# Mutations in a nanobody designed against a DUF2294 family protein

The target was a DUF2294 family protein from Alphaproteobacteria.

Target sequence, possibly a single domain of the protein: MSREAETLTRKLNSAARDIVEAIDGDLQRDLEKRFTAGEGNVYTLYLIEDRARRLPKLIERRYKSERLVRGRVDAYVRLFERLLDTFAETPQGDQLVDASLASESGKLYLLLAQASGRISPQ

Starting nanobody, numbered sequentially along the chain: QVQLQESGGGLVQPGGSLRLSCAASGTSSNLDFMGWYRQAPGKERELVASISISGGLVYAESVEGRFTISRDNVKNTLYLQMNSLKPEDTAMYYCRDKILNSWGQGTQVTVSS

In silico complex, binder last:
């Protein structure tokens, strides 16, 4: 796996953390302890495991009205798309594209892309 | 849900050309990350050509120099120009939105030997 892909994955984990902070106004102590201890995906999981199914609409609304939320969501989306472009540079990377989109980071990407209007119903 | 409909397949002689089209409707990723795939009988589906989000073009080694992928965002259509066709290009060809993981139904290309 390339060093660039590893770097982008770490940046995606931090970008997810930033989104949680923007939405909640705070970071939970137990999640922050786990994140610092090396569980890089804790905030990604926090965002995608919303059982109320209202998180996409909440992000959609706050994306439109709050510059901080918009900026942090956009940063995640751009980082993930850069990861996809990195894998897509060769035909051999097609399986890595598929795996990335199926991953926890990919699920968050799809949620955020939909909420920010990058993927739009017609 | 994006709906993808391929057209332009058919029977062609070796050395001939075909242009495949893929019309997209419904929920849209704006054709930002699209691919053409093919599946010959008894074989696994394989990537033929793709356009990445940044606009980079990628081709399978077996088709490079002969096939050209392109898109028309006004018509919301993806194309595959296939030149110098060979019998080994015979397959069902599928267009795919790689972000949404949505597939068309396919169009058959048959290159007579």
């Amino acid at each position: 796996m390339s060093r660039e892909a590893e770097t982008l994955t770490r940046k995606l984990n931090s970008a997810a953390r930033d989104i949680v902070e923007a939405i909640d106004g705070d970071l939970q102590r137990d999640l922050e302890k786990r994140f610092t201890a090396g569980e890089g995906n804790v905030y990604t999981l926090y965002l995608i495991e919303d059982r109320a199914r209202r998180l996409p609409k909440l992000i959609e609304r706050r994306y439109k009205s709050e510059r901080l939320v918009r900026g942090r969501v956009d940063a995640y989306v751009r980082l993930f798309e850069r990861l996809l472009d990195t894998f897509a540079e060769t035909p051999q990377g097609d399986q890595l594209v598929d795996a990335s989109l199926a991953s926890e980071s990919g699920k968050l990407y799809l949620l955020l892309a939909q909420a920010s209007g990058r993927i739009s119903p017609q | 849900q994006v709906q993808l409909q391929e057209s332009g397949g058919g029977l062609v002689q070796p050395g001939g050309s075909l242009r495949l089209s893929c019309a997209a409707s419904g929920t849209s990723s704006n054709l930002d990350f699209m691919g053409w795939y093919r599946q010959a009988p008894g074989k696994e589906r394989e990537l033929v050509a793709s356009i990445s989000i940044s606009g980079g073009l990628v081709y399978a080694e077996s088709v490079e120099g002969r096939f050209t992928i392109s898109r028309d965002n006004v018509k919301n259509t993806l194309y595959l120009q296939m030149n110098s066709l060979k019998p080994e290009d015979t397959a069902m060809y599928y267009c795919r939105d790689k972000i949404l993981n949505s597939w068309g139904q396919g169009t058959q290309v048959t290159v007579s030997s």

All structures and binding outcomes described here were computed, and none was measured.

## Step 1: S28V and K98L

The S28V/K98L variant showed a loss in predicted affinity. In CDR1, valine kept a backbone hydrogen bond to target S120, as serine had. In CDR3, K98 had formed a salt bridge with target D94, whereas leucine merely rested against it. Binder L47 and V58 also lost touch with target P91, and V58 with T90. Leaving an aspartate beside a nonpolar side chain was a plausible cost, although neither mutation was tested alone. The starting design remained the parent sequence.

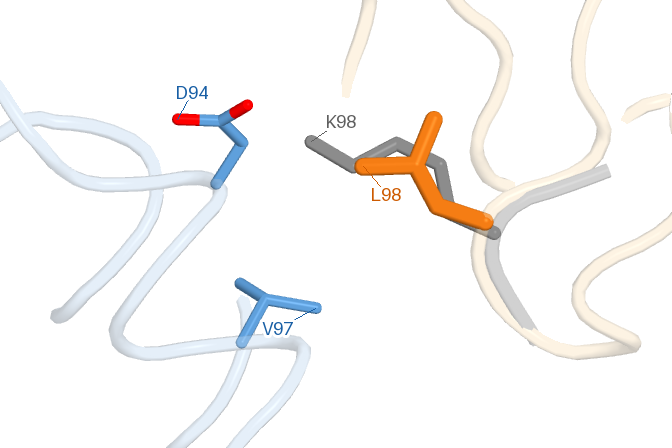
K98L near target D94 and V97, with the old side chain in gray, the new one in orange and target residues in blue. Throughout, dashed lines are the polar contacts of just the one model drawn; the description keeps to bonds found in a majority of the models.

## Step 2: I53V and S54G

Against the target, the I53V/S54G form was predicted to perform far worse than the parent sequence, and it could not be placed reliably. In the parent's CDR2, I53 lay against target E81 and L84, and the backbone at both positions hydrogen-bonded to target D85. A shorter side chain and a flexible glycine may have loosened this grip on the helix. Both mutations were discarded.

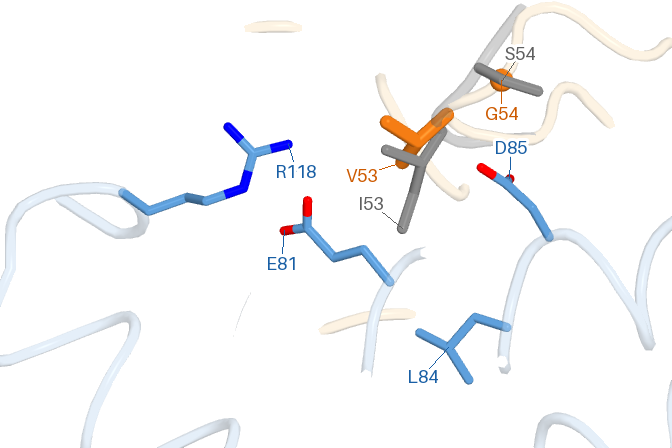
I53V and S54G laid onto the earlier design's pose, with target E81, L84, D85 and R118.

## Step 3: F33W and S52I

Combining F33W with S52I brought a large regression in modelled binding and left no trustworthy arrangement of the complex. F33, in CDR1, had covered a nonpolar patch formed by target L84, A88 and V97, while S52, in CDR2, had hydrogen-bonded to target D85. The larger tryptophan may have overfilled that patch, but the pair could not establish this. The parent was retained.

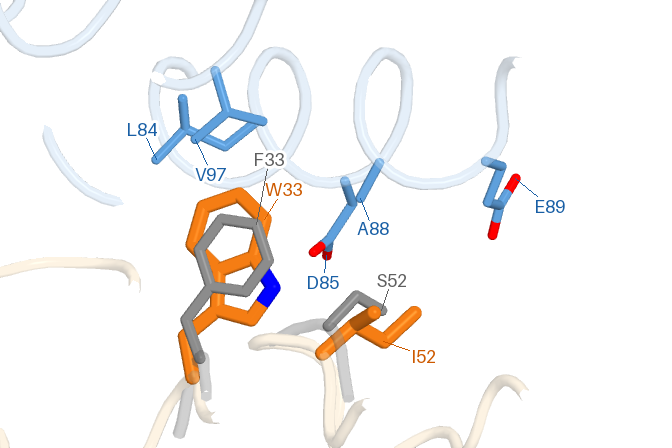
F33W and S52I with target L84, D85, A88, E89 and V97.

## Step 4: D32A and I99N

The D32A/I99N variant suffered a large loss in predicted affinity, and it docked differently. In the parent, D32 of CDR1 formed a salt bridge with target R118, and I99 of CDR3 grazed target L101, Y109, L110 and I119. In the new arrangement, A32 touched target R54 and N99 hydrogen-bonded to target R61. A polar asparagine may have suited the original nonpolar surroundings poorly, though either mutation could have prompted the move. Neither was kept.

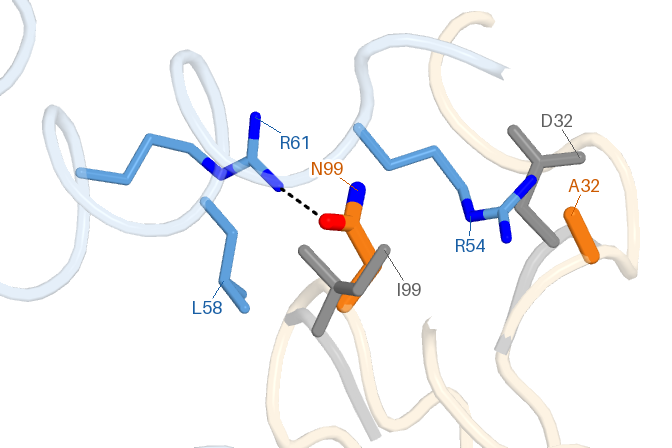
I99N and D32A, with the old binder laid onto the new pose, beside target R54, L58 and R61.

## Step 5: T27L and Y59N

The T27L/Y59N form was computed to bind less well than the parent sequence. In CDR1, leucine extended threonine's contact with target P121 to S120, and binder G26 and S28 gained hydrogen bonds to target Q122. In CDR2, asparagine lost tyrosine's faint contact with target P91. Framework L47 also left target P91 and D94, and binder S52 lost its bond to D85. Gains at the target's tail apparently failed to repay losses along its helices, and the pair was dropped.

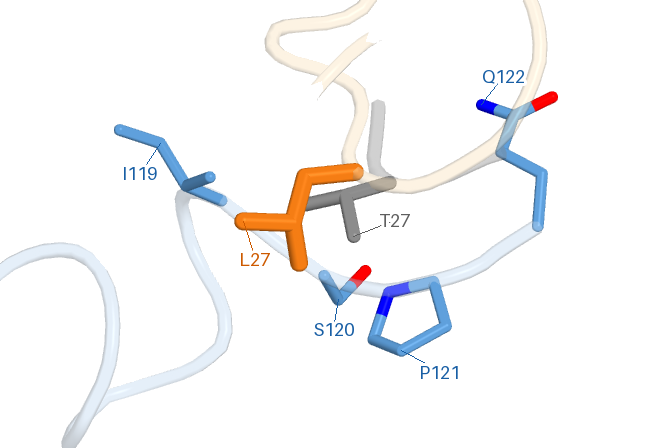
T27L beside target I119, S120, P121 and Q122.

## Step 6: S28T

S28T alone was a regression from the parent in predicted binding. Threonine preserved serine's backbone-to-backbone hydrogen bond with target S120 and added packing against Q122, at the end of the target chain. These contacts did not explain the decline. The parent kept its serine.

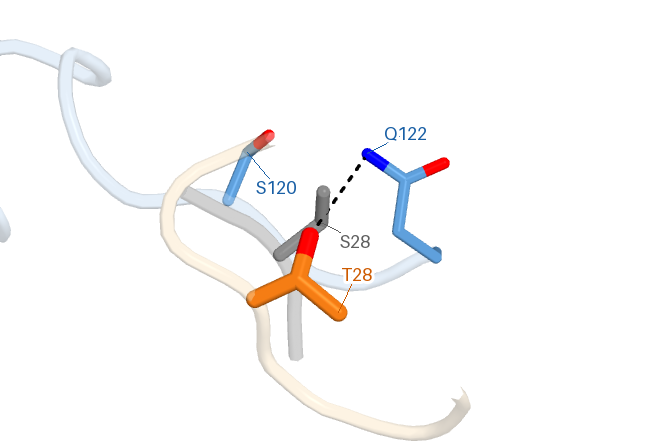
S28T beside target S120 and Q122.

## Step 7: Y59W

The Y59W variant lost predicted affinity. Tyrosine had only brushed target P91, and tryptophan found no lasting contact with the target. Framework L47 meanwhile stopped packing against target D94, which suggested that the larger ring acted indirectly, by disturbing nearby binder residues. The mutation was not retained.

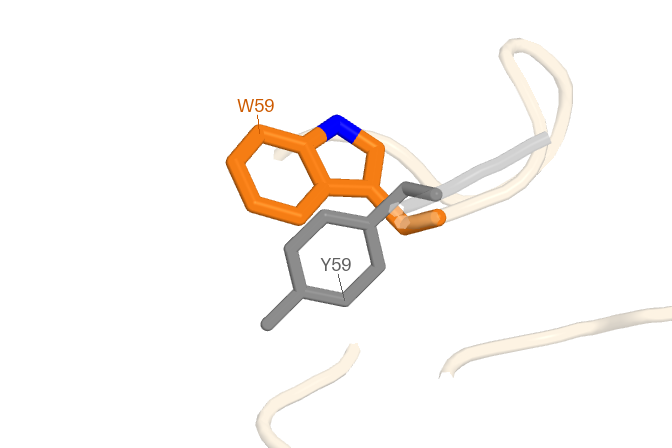
Y59W, with no target residue close enough to be drawn.

## Step 8: S54H and I99V

Against the target, the S54H/I99V form was predicted to fare far worse than the parent sequence, with no dependable binding geometry. S54 had offered a backbone hydrogen bond to target D85, and I99 had lightly touched the nonpolar group around target Y109. A rigid ring might have fitted badly against the helix, or valine might have supported CDR3 less well. The causes could not be separated, and the parent stood.

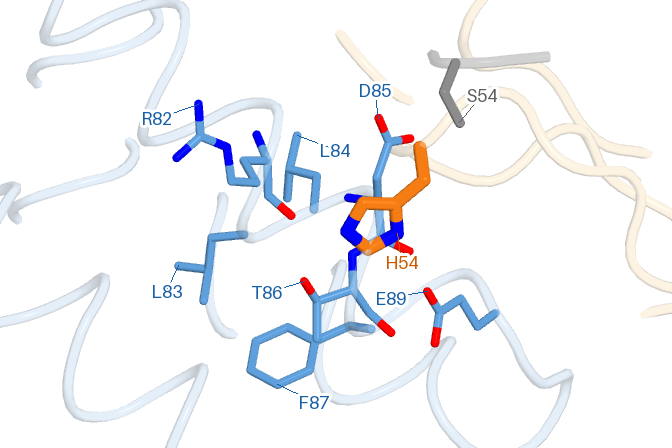
S54H laid onto the earlier design's pose, with target R82, L83, L84, D85, T86, F87 and E89.

## Step 9: D32R

D32R was an improvement on the parent in modelled binding. Aspartate had paired with target R118, whereas arginine formed a salt bridge with target E81, despite lying near the like charge of R118. Binder K98 also gained packing against target V97. With both charges present on this part of the target, the benefit may have come from a larger side chain or from removing an acid near E81, as much as from the new bridge. The variant became the parent sequence.

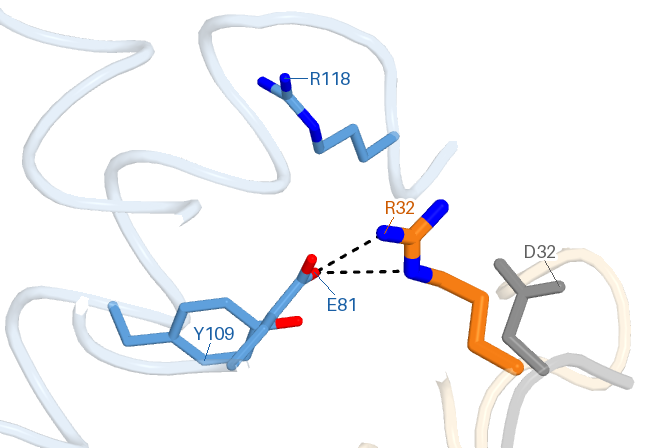
D32R among target E81, Y109 and R118.

## Step 10: R32F

The R32F variant held level with the new parent in predicted affinity. Phenylalanine gave up the bridge to target E81, but escaped the repulsion from R118 and packed against R118 and I119. Elsewhere, binder L47, K98 and L100 lost packing with target D94, V97 and I119, respectively. The tie suggested that a large, non-acidic side chain could serve here without a salt bridge. Arginine stayed.

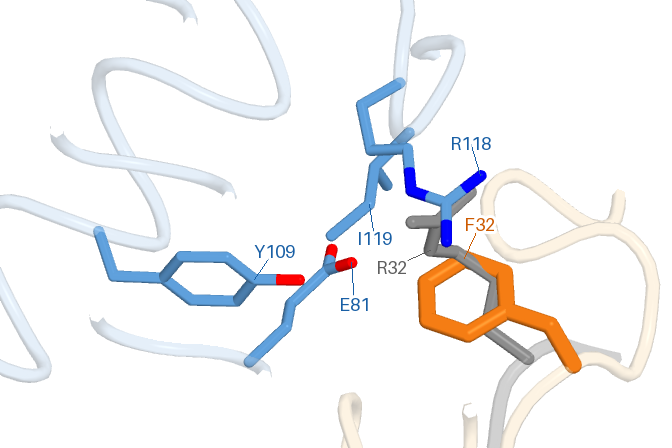
R32F among target E81, Y109, R118 and I119.

## Step 11: S28T and S52I

The S28T/S52I form was predicted to outperform the parent sequence. T28 again kept the backbone bond to target S120 and touched Q122. I52 exchanged serine's hydrogen bond to target D85 for packing against D85 and A88, while binder K98 and I99 lost packing with target V97 and Y109.

Because S28T alone had lowered predicted affinity, extra nonpolar cover of the helix by I52 was an attractive explanation. That earlier test had lacked R32, however, so the credit belonged to the pair. The result also pointed toward F33W as the likelier difficulty in step 3. Both mutations joined R32 in the parent.

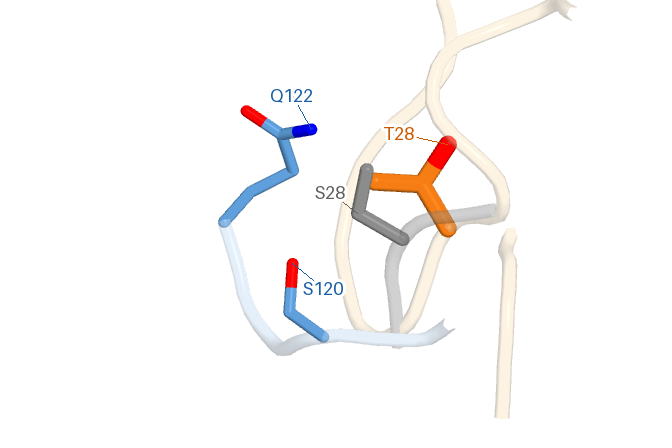
S28T with target S120 and Q122.

## Step 12: S54K

S54K made essentially no change to computed binding. Lysine kept the backbone hydrogen bond to target D85, replaced serine's additional hydrogen bond there with packing, and formed a salt bridge with target E89. Binder I52 and I53 gained contacts along the same helix, but V58 lost target E89 and T90, and L47 lost P91. The gains and losses seemed to cancel, and serine was retained.

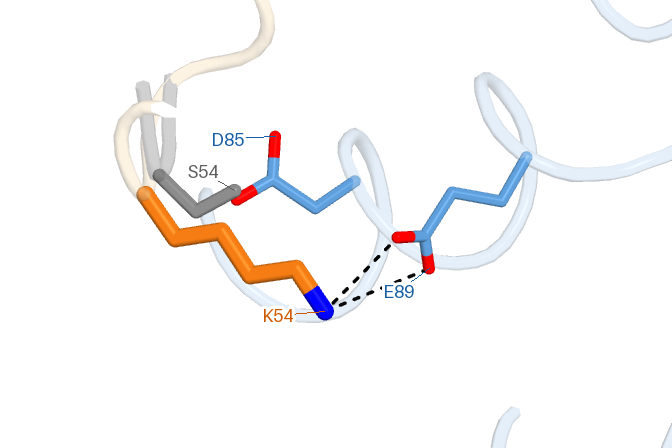
S54K beside target D85 and E89.

## Step 13: Y59F

The Y59F variant matched the parent in predicted affinity. Like tyrosine, phenylalanine only skimmed target P91. The hydroxyl thus appeared dispensable, and the contrast with tryptophan suggested that ring size mattered more. The parent was unchanged.

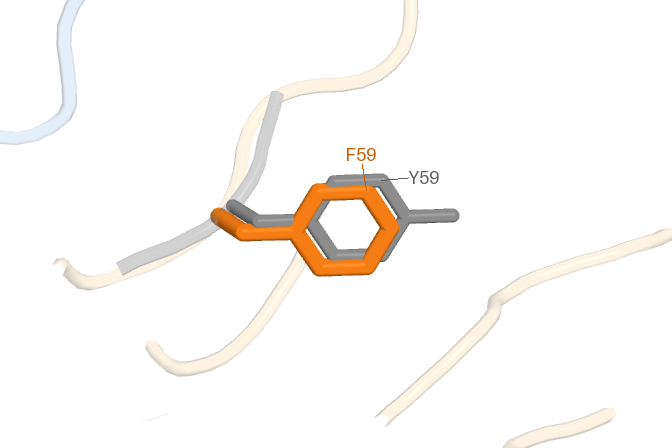
Y59F, with no target residue near enough to be shown.

## Step 14: V58R and I99F

Against the target, the V58R/I99F form was modelled as far weaker than the parent sequence. In CDR2, valine had spanned target E89, T90 and P91, whereas arginine formed a salt bridge with E89 and left the other two. F99 packed against target L84 and Y109, in place of isoleucine's light contacts. Binder I53 gained target D85, but L47 lost P91 and I52 lost A88. Either larger side chain may have unseated the surrounding packing, and both were discarded.

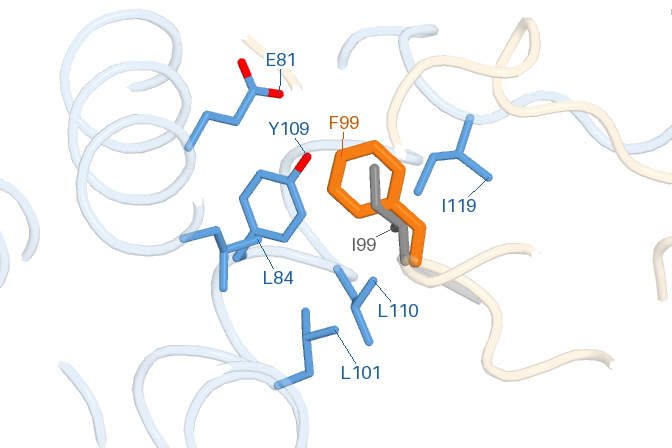
I99F among target E81, L84, L101, Y109, L110 and I119.

## Step 15: G26L

G26L left predicted binding about where it had been. Glycine, in CDR1, had lain at the fringe of target S120, P121 and Q122, and leucine only grazed S120. Binder T28 lost its backbone bond to S120 with no evident penalty, suggesting that this edge of the interface was forgiving. The mutation was not carried forward.

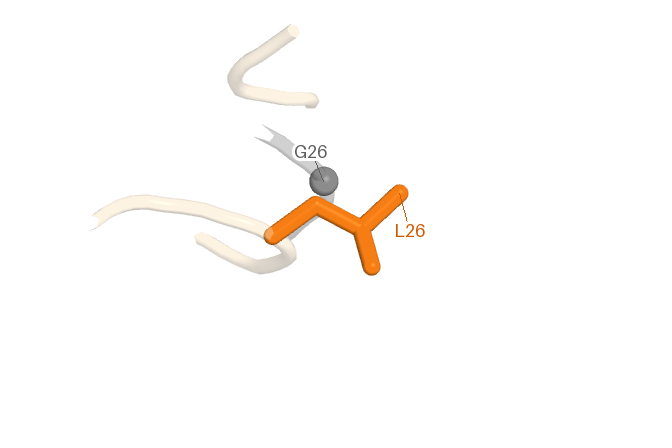
G26L, with no target residue close enough to be drawn.

## Step 16: I53K

The I53K variant showed a large loss in predicted affinity. Lysine still touched target E81 but formed no salt bridge, and it lost both the packing on L84 and the backbone bond to D85. Binder F33, L47 and V58 lost target A88, P91 and T90, respectively. A new hydrogen bond from binder T28 to target Q122 and packing of I99 on Y109 did not compensate. Isoleucine's nonpolar shape probably seated CDR2 on the helix, consistent with step 2, and it was retained.

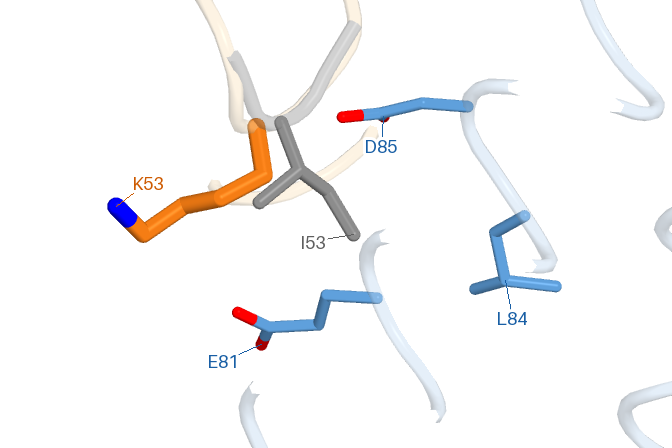
I53K beside target E81, L84 and D85.

## Step 17: G26A

The G26A form was predicted to perform on a par with the parent sequence. Alanine made no persistent target contact, where glycine had been marginally close to the target's tail. Like leucine, it suggested that this position contributed little, and glycine stayed.

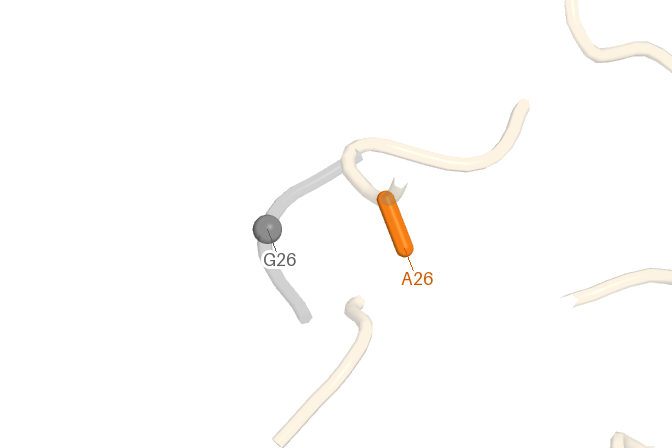
G26A, with no target residue near enough to be shown.

## The resulting design

The best design came from step 11 and carried S28T, D32R and S52I. It was predicted to bind far better than the starting nanobody, with a confidently modelled interface.

Final sequence: QVQLQESGGGLVQPGGSLRLSCAASGTTSNLRFMGWYRQAPGKERELVASIIISGGLVYAESVEGRFTISRDNVKNTLYLQMNSLKPEDTAMYYCRDKILNSWGQGTQVTVSS

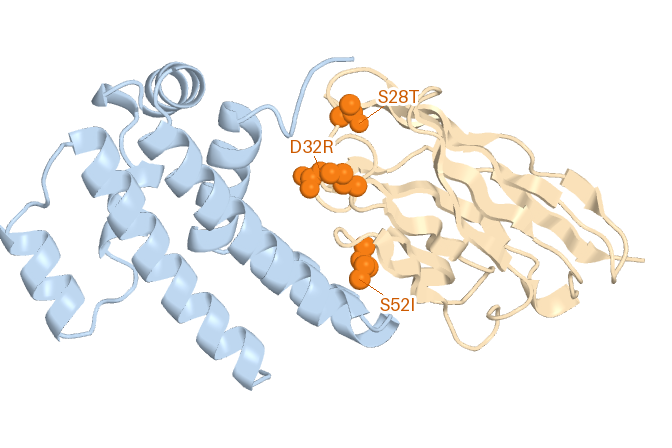
The whole final complex, with the target in pale blue, the binder in pale orange and side chains that differ from the start as orange spheres.

## What the target asked of a binder

The predictions favored close nonpolar packing along the target's helices. Binder F33 covered target L84, A88 and V97, I52 lay on D85 and A88, and I53 met E81 and L84. Binder V58 and L47 extended this cover across target E89 to D94. The clearest single requirement was at position 53, where isoleucine was strongly preferred to lysine.

Polar groups met the target's acids around this packing. The backbone of binder I53 and S54 bonded to target D85, Y37 bonded to D94, K98 paired with D94, and R96 paired with both D94 and D98. At binder position 32, the predictions favored a large side chain, arginine or phenylalanine, over aspartate. Binder T28 and L100 touched the target's tail, while position 26 tolerated small and larger residues, and position 59 accepted tyrosine or phenylalanine but fared worse with tryptophan.

The predictions argued against trading packing for charge: new salt bridges to target E89 came with lost contacts and no net gain. They also urged caution over enlarging F33 or replacing V58, K98 or I99, although those changes were seen only in pairs. Throughout, an added contact was a poor guide to predicted affinity unless the rest of the interface was considered with it.